The target is the cobalamin biosynthesis protein CbiX: MSYALVLLAHGSSDPNWRAPFEQFRDALLPRLDTPIRLAYMELCDPSLEDSVAQLVQAGTTRIEVLPLFFAAGRHLRKDVPAQIKELASLYDDLDITLLAPVGEHPDFIAALANAVADQVGESLRSHR

The starting design is a helical minibinder of 84 residues: MSELFERFMQMDDEEQEEFFEREVERRGISPRNYSLLQFLFAMLSSSLQDYQDFKDDPEEREEALRILERGFRLYEIAIRAFAQ

Predicted starting complex, target first:
């Protein structure tokens, strides 16, 4: 079984709004021994469909899709699940599932809290 | 609901970029903290796009607004904590 991760963002024609998601992908690459793709719902390439096609061609049989969103709105409750169901029917032996949005994970909140606590700790030591 | 949040809701992509960069400069955000704030703001921008996209669907628009408001509050907590 060959596994891959697809990071799914909304998309933007503005490179400044794509850059932080690209940086997140790049930060994950040395931590995970797996292919990682960054895909977009709209406005820029690659689409989710494009990324899945490339991964399947490379021999991937298990894909998890991680949405880079605070929470599940309509796209993640309806549109993306429908798209994933269609992709699963297109490719024999492909197991593709949608994960909960990153912003709903308790460790996301914990990581932000740790960053805030570190900053405040430095500020308290640096008071003049 | 703050006046700043209501202003933010009316911004296009270019206005959002200008807003974020001015806030980063005004608050003296260090390069160390910039990437995390930019990541949070990029997710916030996605939530605003959803809110704008669903203007003809009152139930989905209301849900998008709740997500957007919570995201904006999380962003505000972070950028205030990272201010010099």
């Amino acid at each position: 079984m060959s596994y891959a991760l697809v990071l799914l963002a909304h998309g933007s024609s503005d490179p400044n709004w794509r850059a932080p998601f690209e940086q997140f992908r790049d930060a994950l690459l040395p931590r995970l021994d797996t292919p990682i793709r960054l895909a977009y719902m709209e406005l820029c390439d690659p689409s989710l469909e494009d990324s899945v096609a490339q991964l399947v061609q490379a021999g991937t049989t298990r894909i998890e899709v991680l949405p880079l969103f605070f929470a599940a709105g309509r796209h993640l409750r309806k549109d993306v699940p429908a798209q994933i169901k269609e992709l699963a029917s297109l490719y024999d032996d492909l197991d593709i599932t949608l994960l909960a949005p990153v912003g709903e994970h308790p460790d996301f909140i914990a990581a932000l809290a740790n960053a805030v606590a570190d900053q405040v700790g430095e500020s308290l030591r640096s008071h003049r | 609901m703050s006046e700043l949040f209501e202003r933010f809701m009316q911004m296009d992509d270019e206005e959002q970029e200008e807003f974020f960069e001015r806030e980063v400069e005004r608050r003296g955000i260090s390069p160390r903290n910039y990437s995390l704030l930019q990541f949070l703001f990029a997710m916030l921008s996605s939530s605003l796009q959803d809110y704008q996209d669903f203007k003809d669907d009152p139930e989905e628009r209301e849900e998008a607004l709740r997500i957007l408001e919570r995201g904006f509050r999380l962003y505000e907590i972070a950028i205030r904590a990272f201010a010099q």

The site on the target has a hydrophobic middle, including F21, L68, F69, F70, F108 and L112. Around it lie a loop from H10 to D14, the neighboring W17, a basic stretch containing R74 and R77, and a helix carrying V116, Q119 and E122. The binder lays its third helix across the middle, with its second and fourth helices also touching the target.

Nothing here is measured in a lab: all structures and outcomes are computed predictions. Each step makes several replacements in the binder and is compared with the best design so far.

Would the N33I+Q49E+L74F variant outcompete the starting design for the target?

Prediction: No, plausibly it would lose by a wide margin. Isoleucine at binder position 33 gives up a hydrogen bond to target Q119, and E49 brings a negative charge close to target E42. On the fourth helix, F74 reaches target F108 and I109 as well as F70 and L112. The lost bond, charge repulsion or an awkward fit of the ring could each be responsible. The starting design stays.

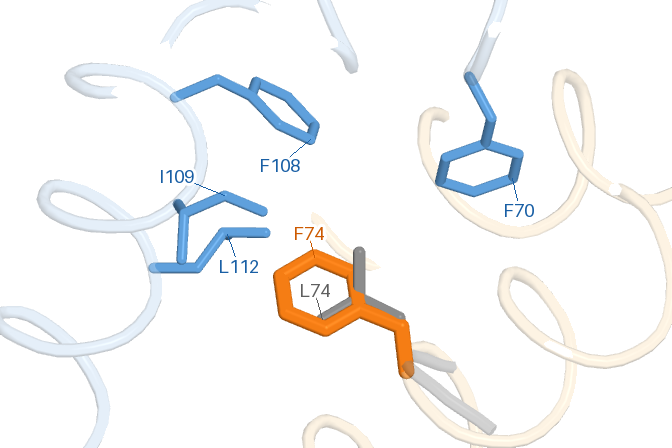
L74F beside target F70, F108, I109 and L112, with the old side chain gray, the new one orange and target residues blue. The close-ups each come from a single predicted structure, whose polar contacts are dashed; the text goes by what most predictions agree on, which may be fewer bonds.

How does the D13E+E17Y+A81G variant fare against the target compared with the starting design?

Prediction: It fares better. On the binder's second helix, D13 only grazes the target, whereas the longer E13 hydrogen-bonds to target S12 and rests against W17, with a backbone hydrogen bond there too. Binder Y17 gives up a hydrogen bond to target N16, but lies against N16 and W17 and removes a negative charge near D14. G81 loosens contact with target V116. The gain probably comes from the closer fit around target W17, and all three replacements carry forward.

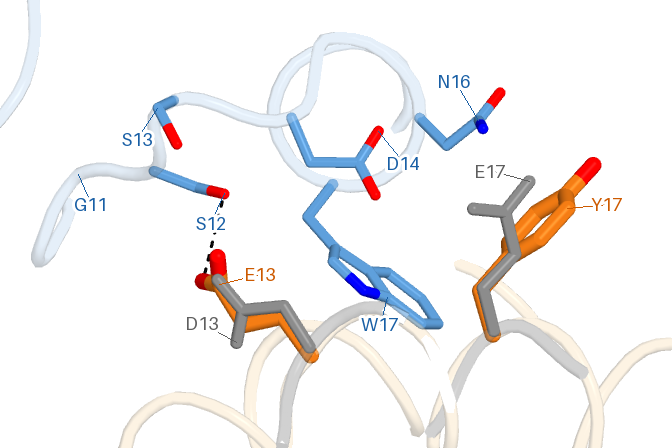
D13E+E17Y with target S12, D14, N16 and W17.

Is S45V+E60N+F82L deleterious to binding of the target?

Prediction: No; it is advantageous. Binder S45 has no lasting contact, while V45 offers a nonpolar surface to the ring of target W17. N60 exchanges salt bridges with target R77 and K78 for a hydrogen bond to R77. L82 meets target A115, V116 and Q119, just as the phenylalanine does. Covering more of the tryptophan is a plausible explanation, though no replacement is tested alone. All three are kept.

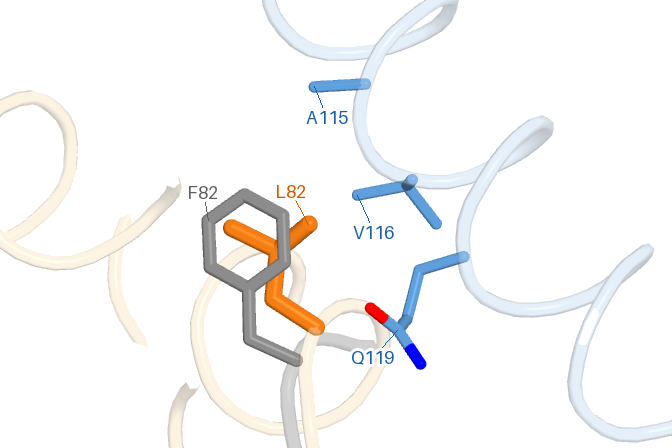
F82L next to target A115, V116 and Q119.

Would the L36I+L40F+I77Q variant outcompete the best design so far?

Prediction: No, plausibly it would lose. Binder I36 still touches target L112, and F40 meets the same target residues as the leucine: F70, F108 and L112. Q77 loses a faint contact with target V116. Elsewhere, binder M43 and L74 slip away from target V102 and I109, respectively, which suggests that the new shapes disturb neighboring packing. The replacements are dropped.

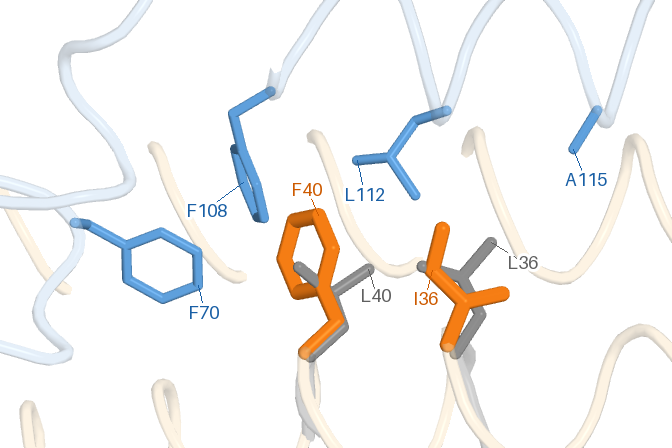
L36I+L40F among target F70, F108, L112 and A115.

How does A42M+S47Q+Q49R fare compared with the best design so far?

Prediction: It fares much worse. Binder M42 adds bulk against target W17, P20 and F21, which alanine already reaches. Q47 gains contact with target F69 and F70, including a hydrogen bond to the F70 backbone. However, R49 lacks the glutamine's bond to the backbone of target G11, and binder D50 loses its bond to target H10. Larger side chains may keep the third helix from seating well, and none is retained.

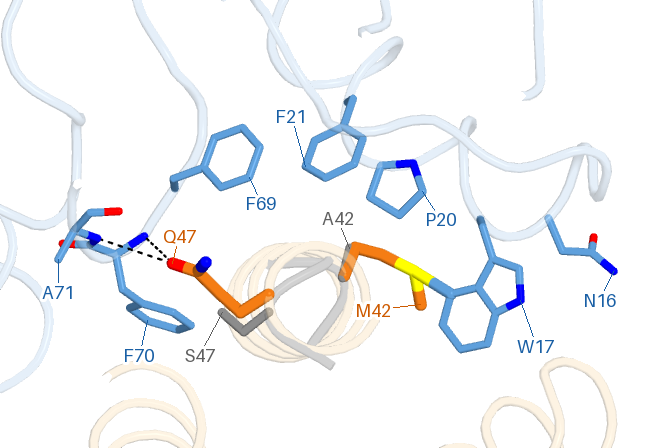
A42M+S47Q with target W17, P20, F21, F69 and F70.

Is D50N+D53P+N60W+I77R harmful to binding?

Prediction: Yes, strongly so. Binder positions 50, 53 and 60 lose their hydrogen bonds to target H10, H75 and R77, respectively, although N50 now leans on target F69 and H75 and W60 on target R77. The binder's new R77 finds no stable partner. Proline lacks the backbone hydrogen that helices rely on, so P53 may also distort the third helix. This variant is set aside.

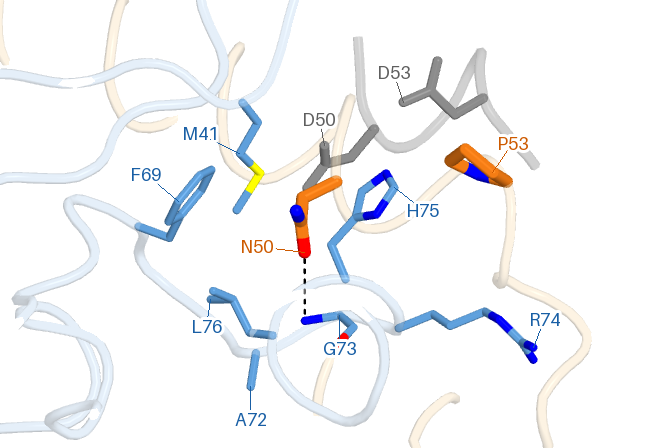
D50N+D53P near target F69, G73, R74 and H75.

Would Q38E+F54I+A78V beat the best design so far for the target?

Prediction: No, plausibly it would lose heavily. Binder F54 lies against target R74 and H75, while the smaller I54 meets G73 and R77 instead. E38 keeps the contact with target P20, and V78 presses more closely on target V116. Even the distant binder E13 loses its backbone hydrogen bond with target W17, suggesting that the whole binder shifts. Nothing from this step carries forward.

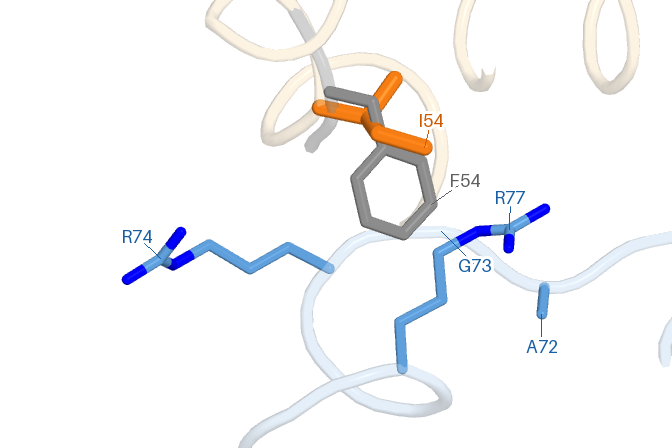
F54I with target A72, G73, R74 and R77, the old binder laid onto the new pose.

How does S30K+N33Y+F41A+Q49K fare against the best design so far?

Prediction: It fares better. In a binder loop where serine has no regular partner, K30 makes a hydrogen bond to target Q119 and a salt bridge with E122. Y33 rests against that same glutamine instead of bonding to it, and A41 still touches target W17. K49 loses the bond to target G11 but stretches along H10, S12 and L43.

Both lysines sit near acidic parts of the target, which may help to offset binder L40 losing contact with target F70 and L112. All four replacements are adopted.

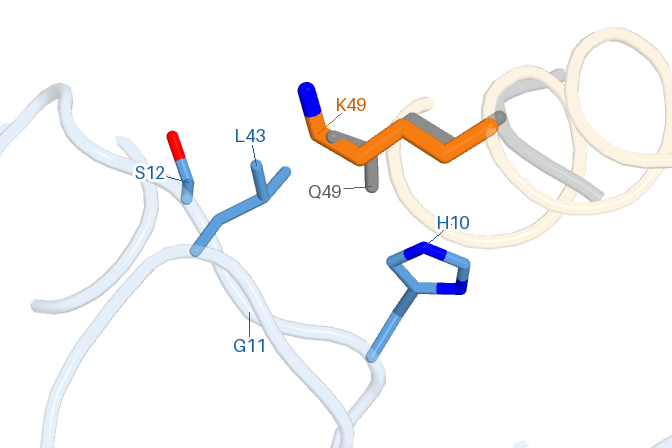
Q49K alongside target H10, G11, S12 and L43.

Is N60H+I67V+L74M deleterious to binding of the target?

Prediction: Yes, deleterious. Binder H60 stays against target R74 but loses the hydrogen bond to R77. The shorter V67 still reaches target A71, and M74 trades target L112 for F108 while keeping F70 and I109. Either the missing bond or a poorer fit along the fourth helix could explain the decline. The best design so far is unchanged.

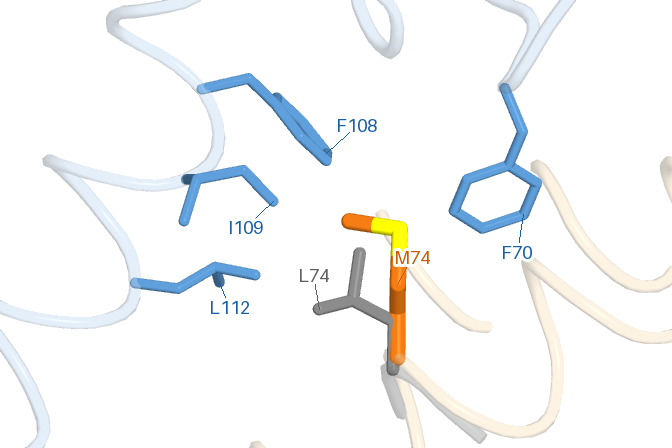
L74M amid target F70, F108, I109 and L112.

Would the K49Y+D50G+D53R variant outcompete the best design so far?

Prediction: No, plausibly it would lose. Binder Y49 gains a hydrogen bond to target S12, and R53 turns a repulsion with target E42 into a salt bridge. Yet the hydrogen bonds from binder D50 to target H10 and from D53 to target H75 disappear, and glycine tends to destabilize a helix. Those costs seem to outweigh the new charge pair, and the variant is discarded.

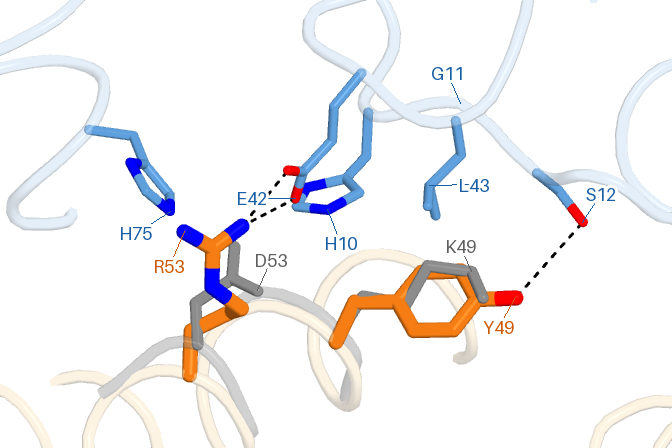
K49Y+D53R with target H10, S12, E42, L43 and H75.

How does A41R+L74Y+Q84D fare compared with the best design so far?

Prediction: It fares far worse. Binder Y74 exchanges target L112 for F108 and brings a hydroxyl into hydrophobic surroundings, where it may be hard to satisfy. R41 remains against target W17, and the terminal D84, like the glutamine, only brushes target Q119. Binder E13 also loses its hydrogen bonds to target S12 and W17, as does K30 its bond to target Q119. These replacements are not kept.

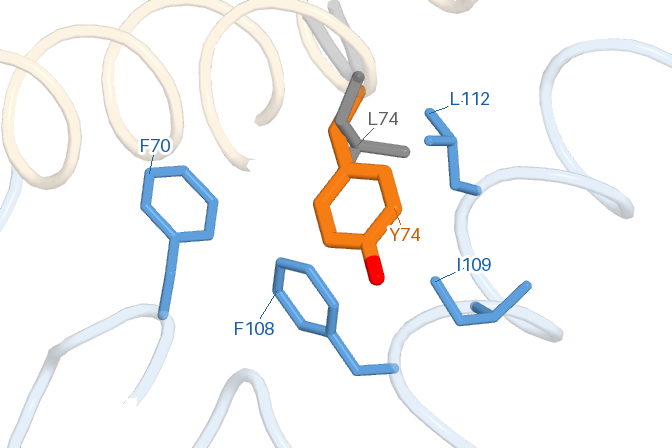
L74Y facing target F70, F108, I109 and L112.

Is M43L+S47A+N60D detrimental to binding?

Prediction: No, it is neutral. Binder L43 fits among the same target residues as methionine: F21, L68, F69, F70 and F108. Position 47 remains at the fringe of target F70. D60 forms salt bridges with target R74 and R77 without a net benefit, perhaps because water competes for charges at the rim. With no clear gain, the best design so far stands.

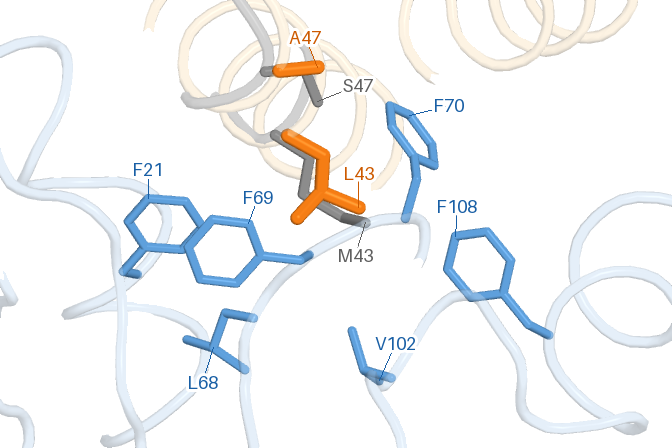
M43L+S47A with target F21, L68, F69, F70 and F108.

Would Y33F+L40V+M43R+D50E outcompete the best design so far for the target?

Prediction: No, plausibly it would lose badly. The binder cannot be placed reliably on the target, so its new contacts are unknown. The likeliest cause is M43R, which puts a charge where methionine sits in the target's hydrophobic middle. The other replacements may contribute, since they alter residues that meet target Q119, F108 and H10. All four are dropped.

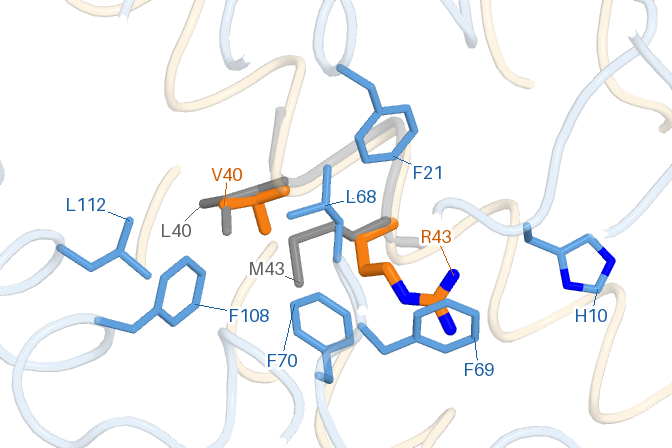
L40V+M43R with target F21, L68, F69, F70, F108 and L112.

How does the R32Y+Y33I+I67V variant fare against the best design so far?

Prediction: It fares much worse. Replacing binder R32 removes its salt bridge with target E122. Y32 and I33 only skim target Q119, and binder K30 loses its hydrogen bond to that residue. V67 keeps the contact with target A71, so the loosened polar edge is the more visible explanation, although I67V has now appeared in two losing variants. The step is not adopted.

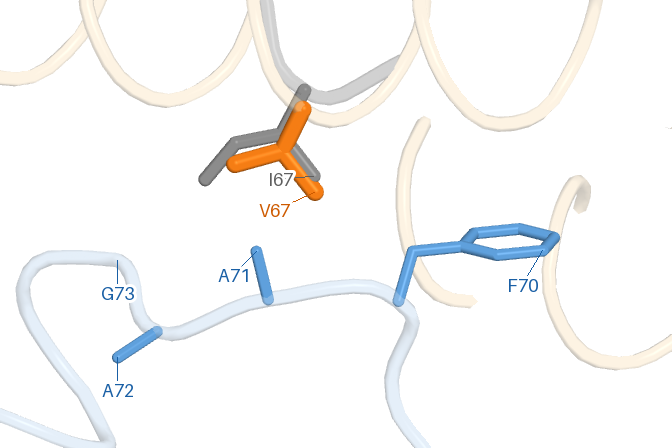
I67V beside target F70, A71, A72 and G73.

Is L4A+M43L+D53E deleterious to binding of the target?

Prediction: No, it is neutral. Binder position 4, on the first helix, makes no lasting contact in either form. L43 again preserves the methionine's partners, and E53 keeps both the hydrogen bond to target H75 and the unfavorable closeness to E42. Conserving side-chain chemistry appears to be tolerated here, even though binder K49 loses touch with target S12 and L43. The best design so far remains.

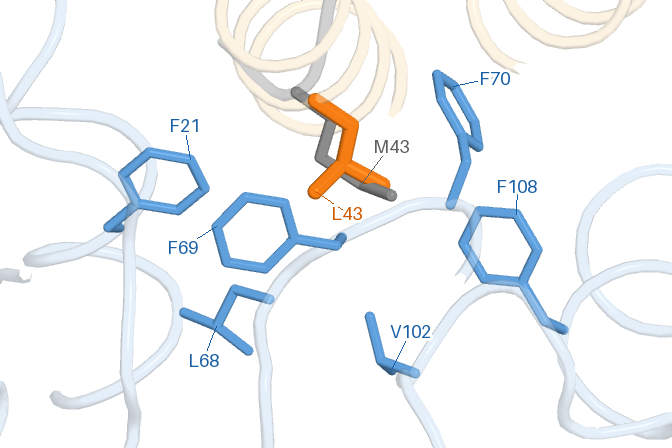
M43L surrounded by target F21, L68, F69, F70 and F108.

Would the M43F+N60E+G81F variant beat the best design so far?

Prediction: No, plausibly it would fall far behind. Binder F43 adds target V102 to its neighbors, E60 forms salt bridges with target R77 and K78, and F81 settles on target V116. Meanwhile, binder Q38, F39 and E63 lose their contacts with target P20, L68 and R77, respectively. The rigid rings may gain their own contacts by displacing others. None of the replacements is kept.

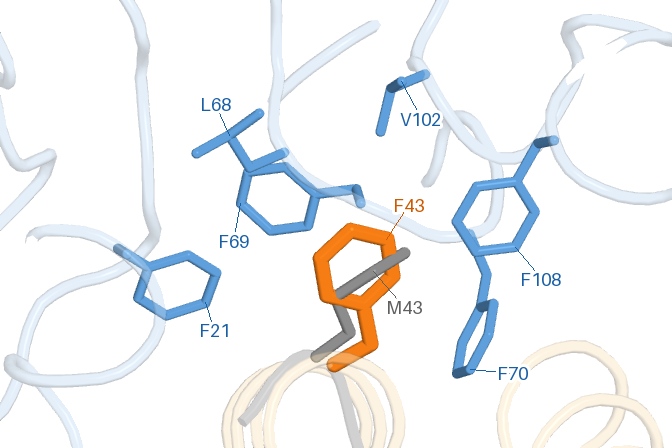
M43F among target F21, L68, F69, F70, V102 and F108.

How does E13D+V45I+D50E fare compared with the best design so far?

Prediction: It fares about equally. The shorter binder D13 loses its hold on target S12 and W17, while I45 stays against W17. E50 leaves target H10 and hydrogen-bonds to the backbone of R74 and H75. Gains and losses may cancel, or the contacts of binder E13 may matter less than they appear to. The variant is not carried forward.

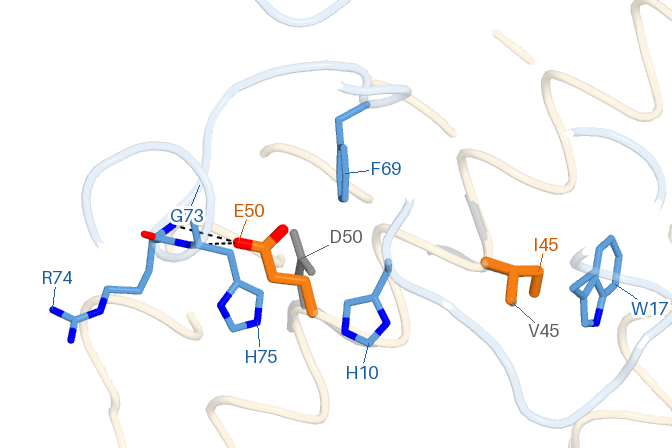
V45I+D50E with target H10, W17, R74 and H75.

The best design overall comes from the eighth step and carries D13E+E17Y+S30K+N33Y+F41A+S45V+Q49K+E60N+A81G+F82L. It is predicted to bind far better than the starting design, and its interface is modelled with confidence.

Its sequence is: MSELFERFMQMDEEEQYEFFEREVERRGIKPRYYSLLQFLAAMLVSSLKDYQDFKDDPENREEALRILERGFRLYEIAIRGLAQ

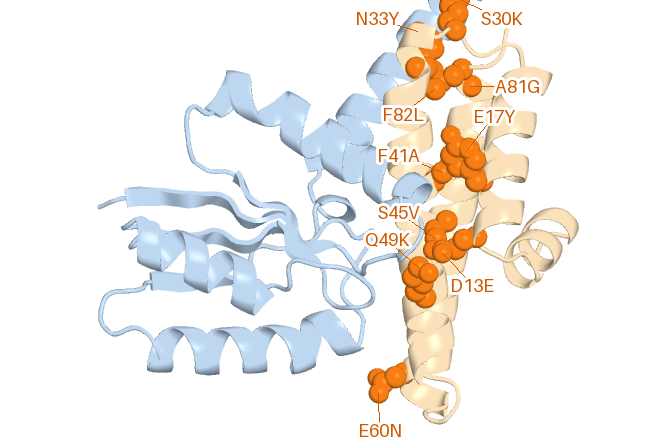
The whole final complex, with the target pale blue, the binder pale orange and side chains that differ from the start as orange spheres.

For this target, the predictions favor a closely fitted hydrophobic center, although every preference is inferred from replacements made in groups. Binder position 43 suits methionine or leucine, supported by F39, L40 and L44 on the third helix and I67 and L74 on the fourth. Around target W17, the favored arrangement has binder Y17 and F20, small alanines at 41 and 42, and valine or isoleucine at 45. Binder E13 adds hydrogen bonds there but appears replaceable.

At the edges, the predictions favor binder K30 and R32 facing target E122, Y33 against target Q119, K49 along the target's H10 loop, and F54 against target R74 and H75. Binder positions 50 and 53 suit acidic side chains that accept hydrogen bonds, and position 60 suits asparagine or aspartate.

The predictions disfavor variants with a charge or an aromatic ring at binder position 43, extra bulk at 40 or 42, or phenylalanine, tyrosine or methionine in place of L74. The same goes for glycine at 50, proline at 53, and the loss of R32 or F54. An added contact or salt bridge is no assurance of a predicted gain, so weigh each against the contacts lost around it.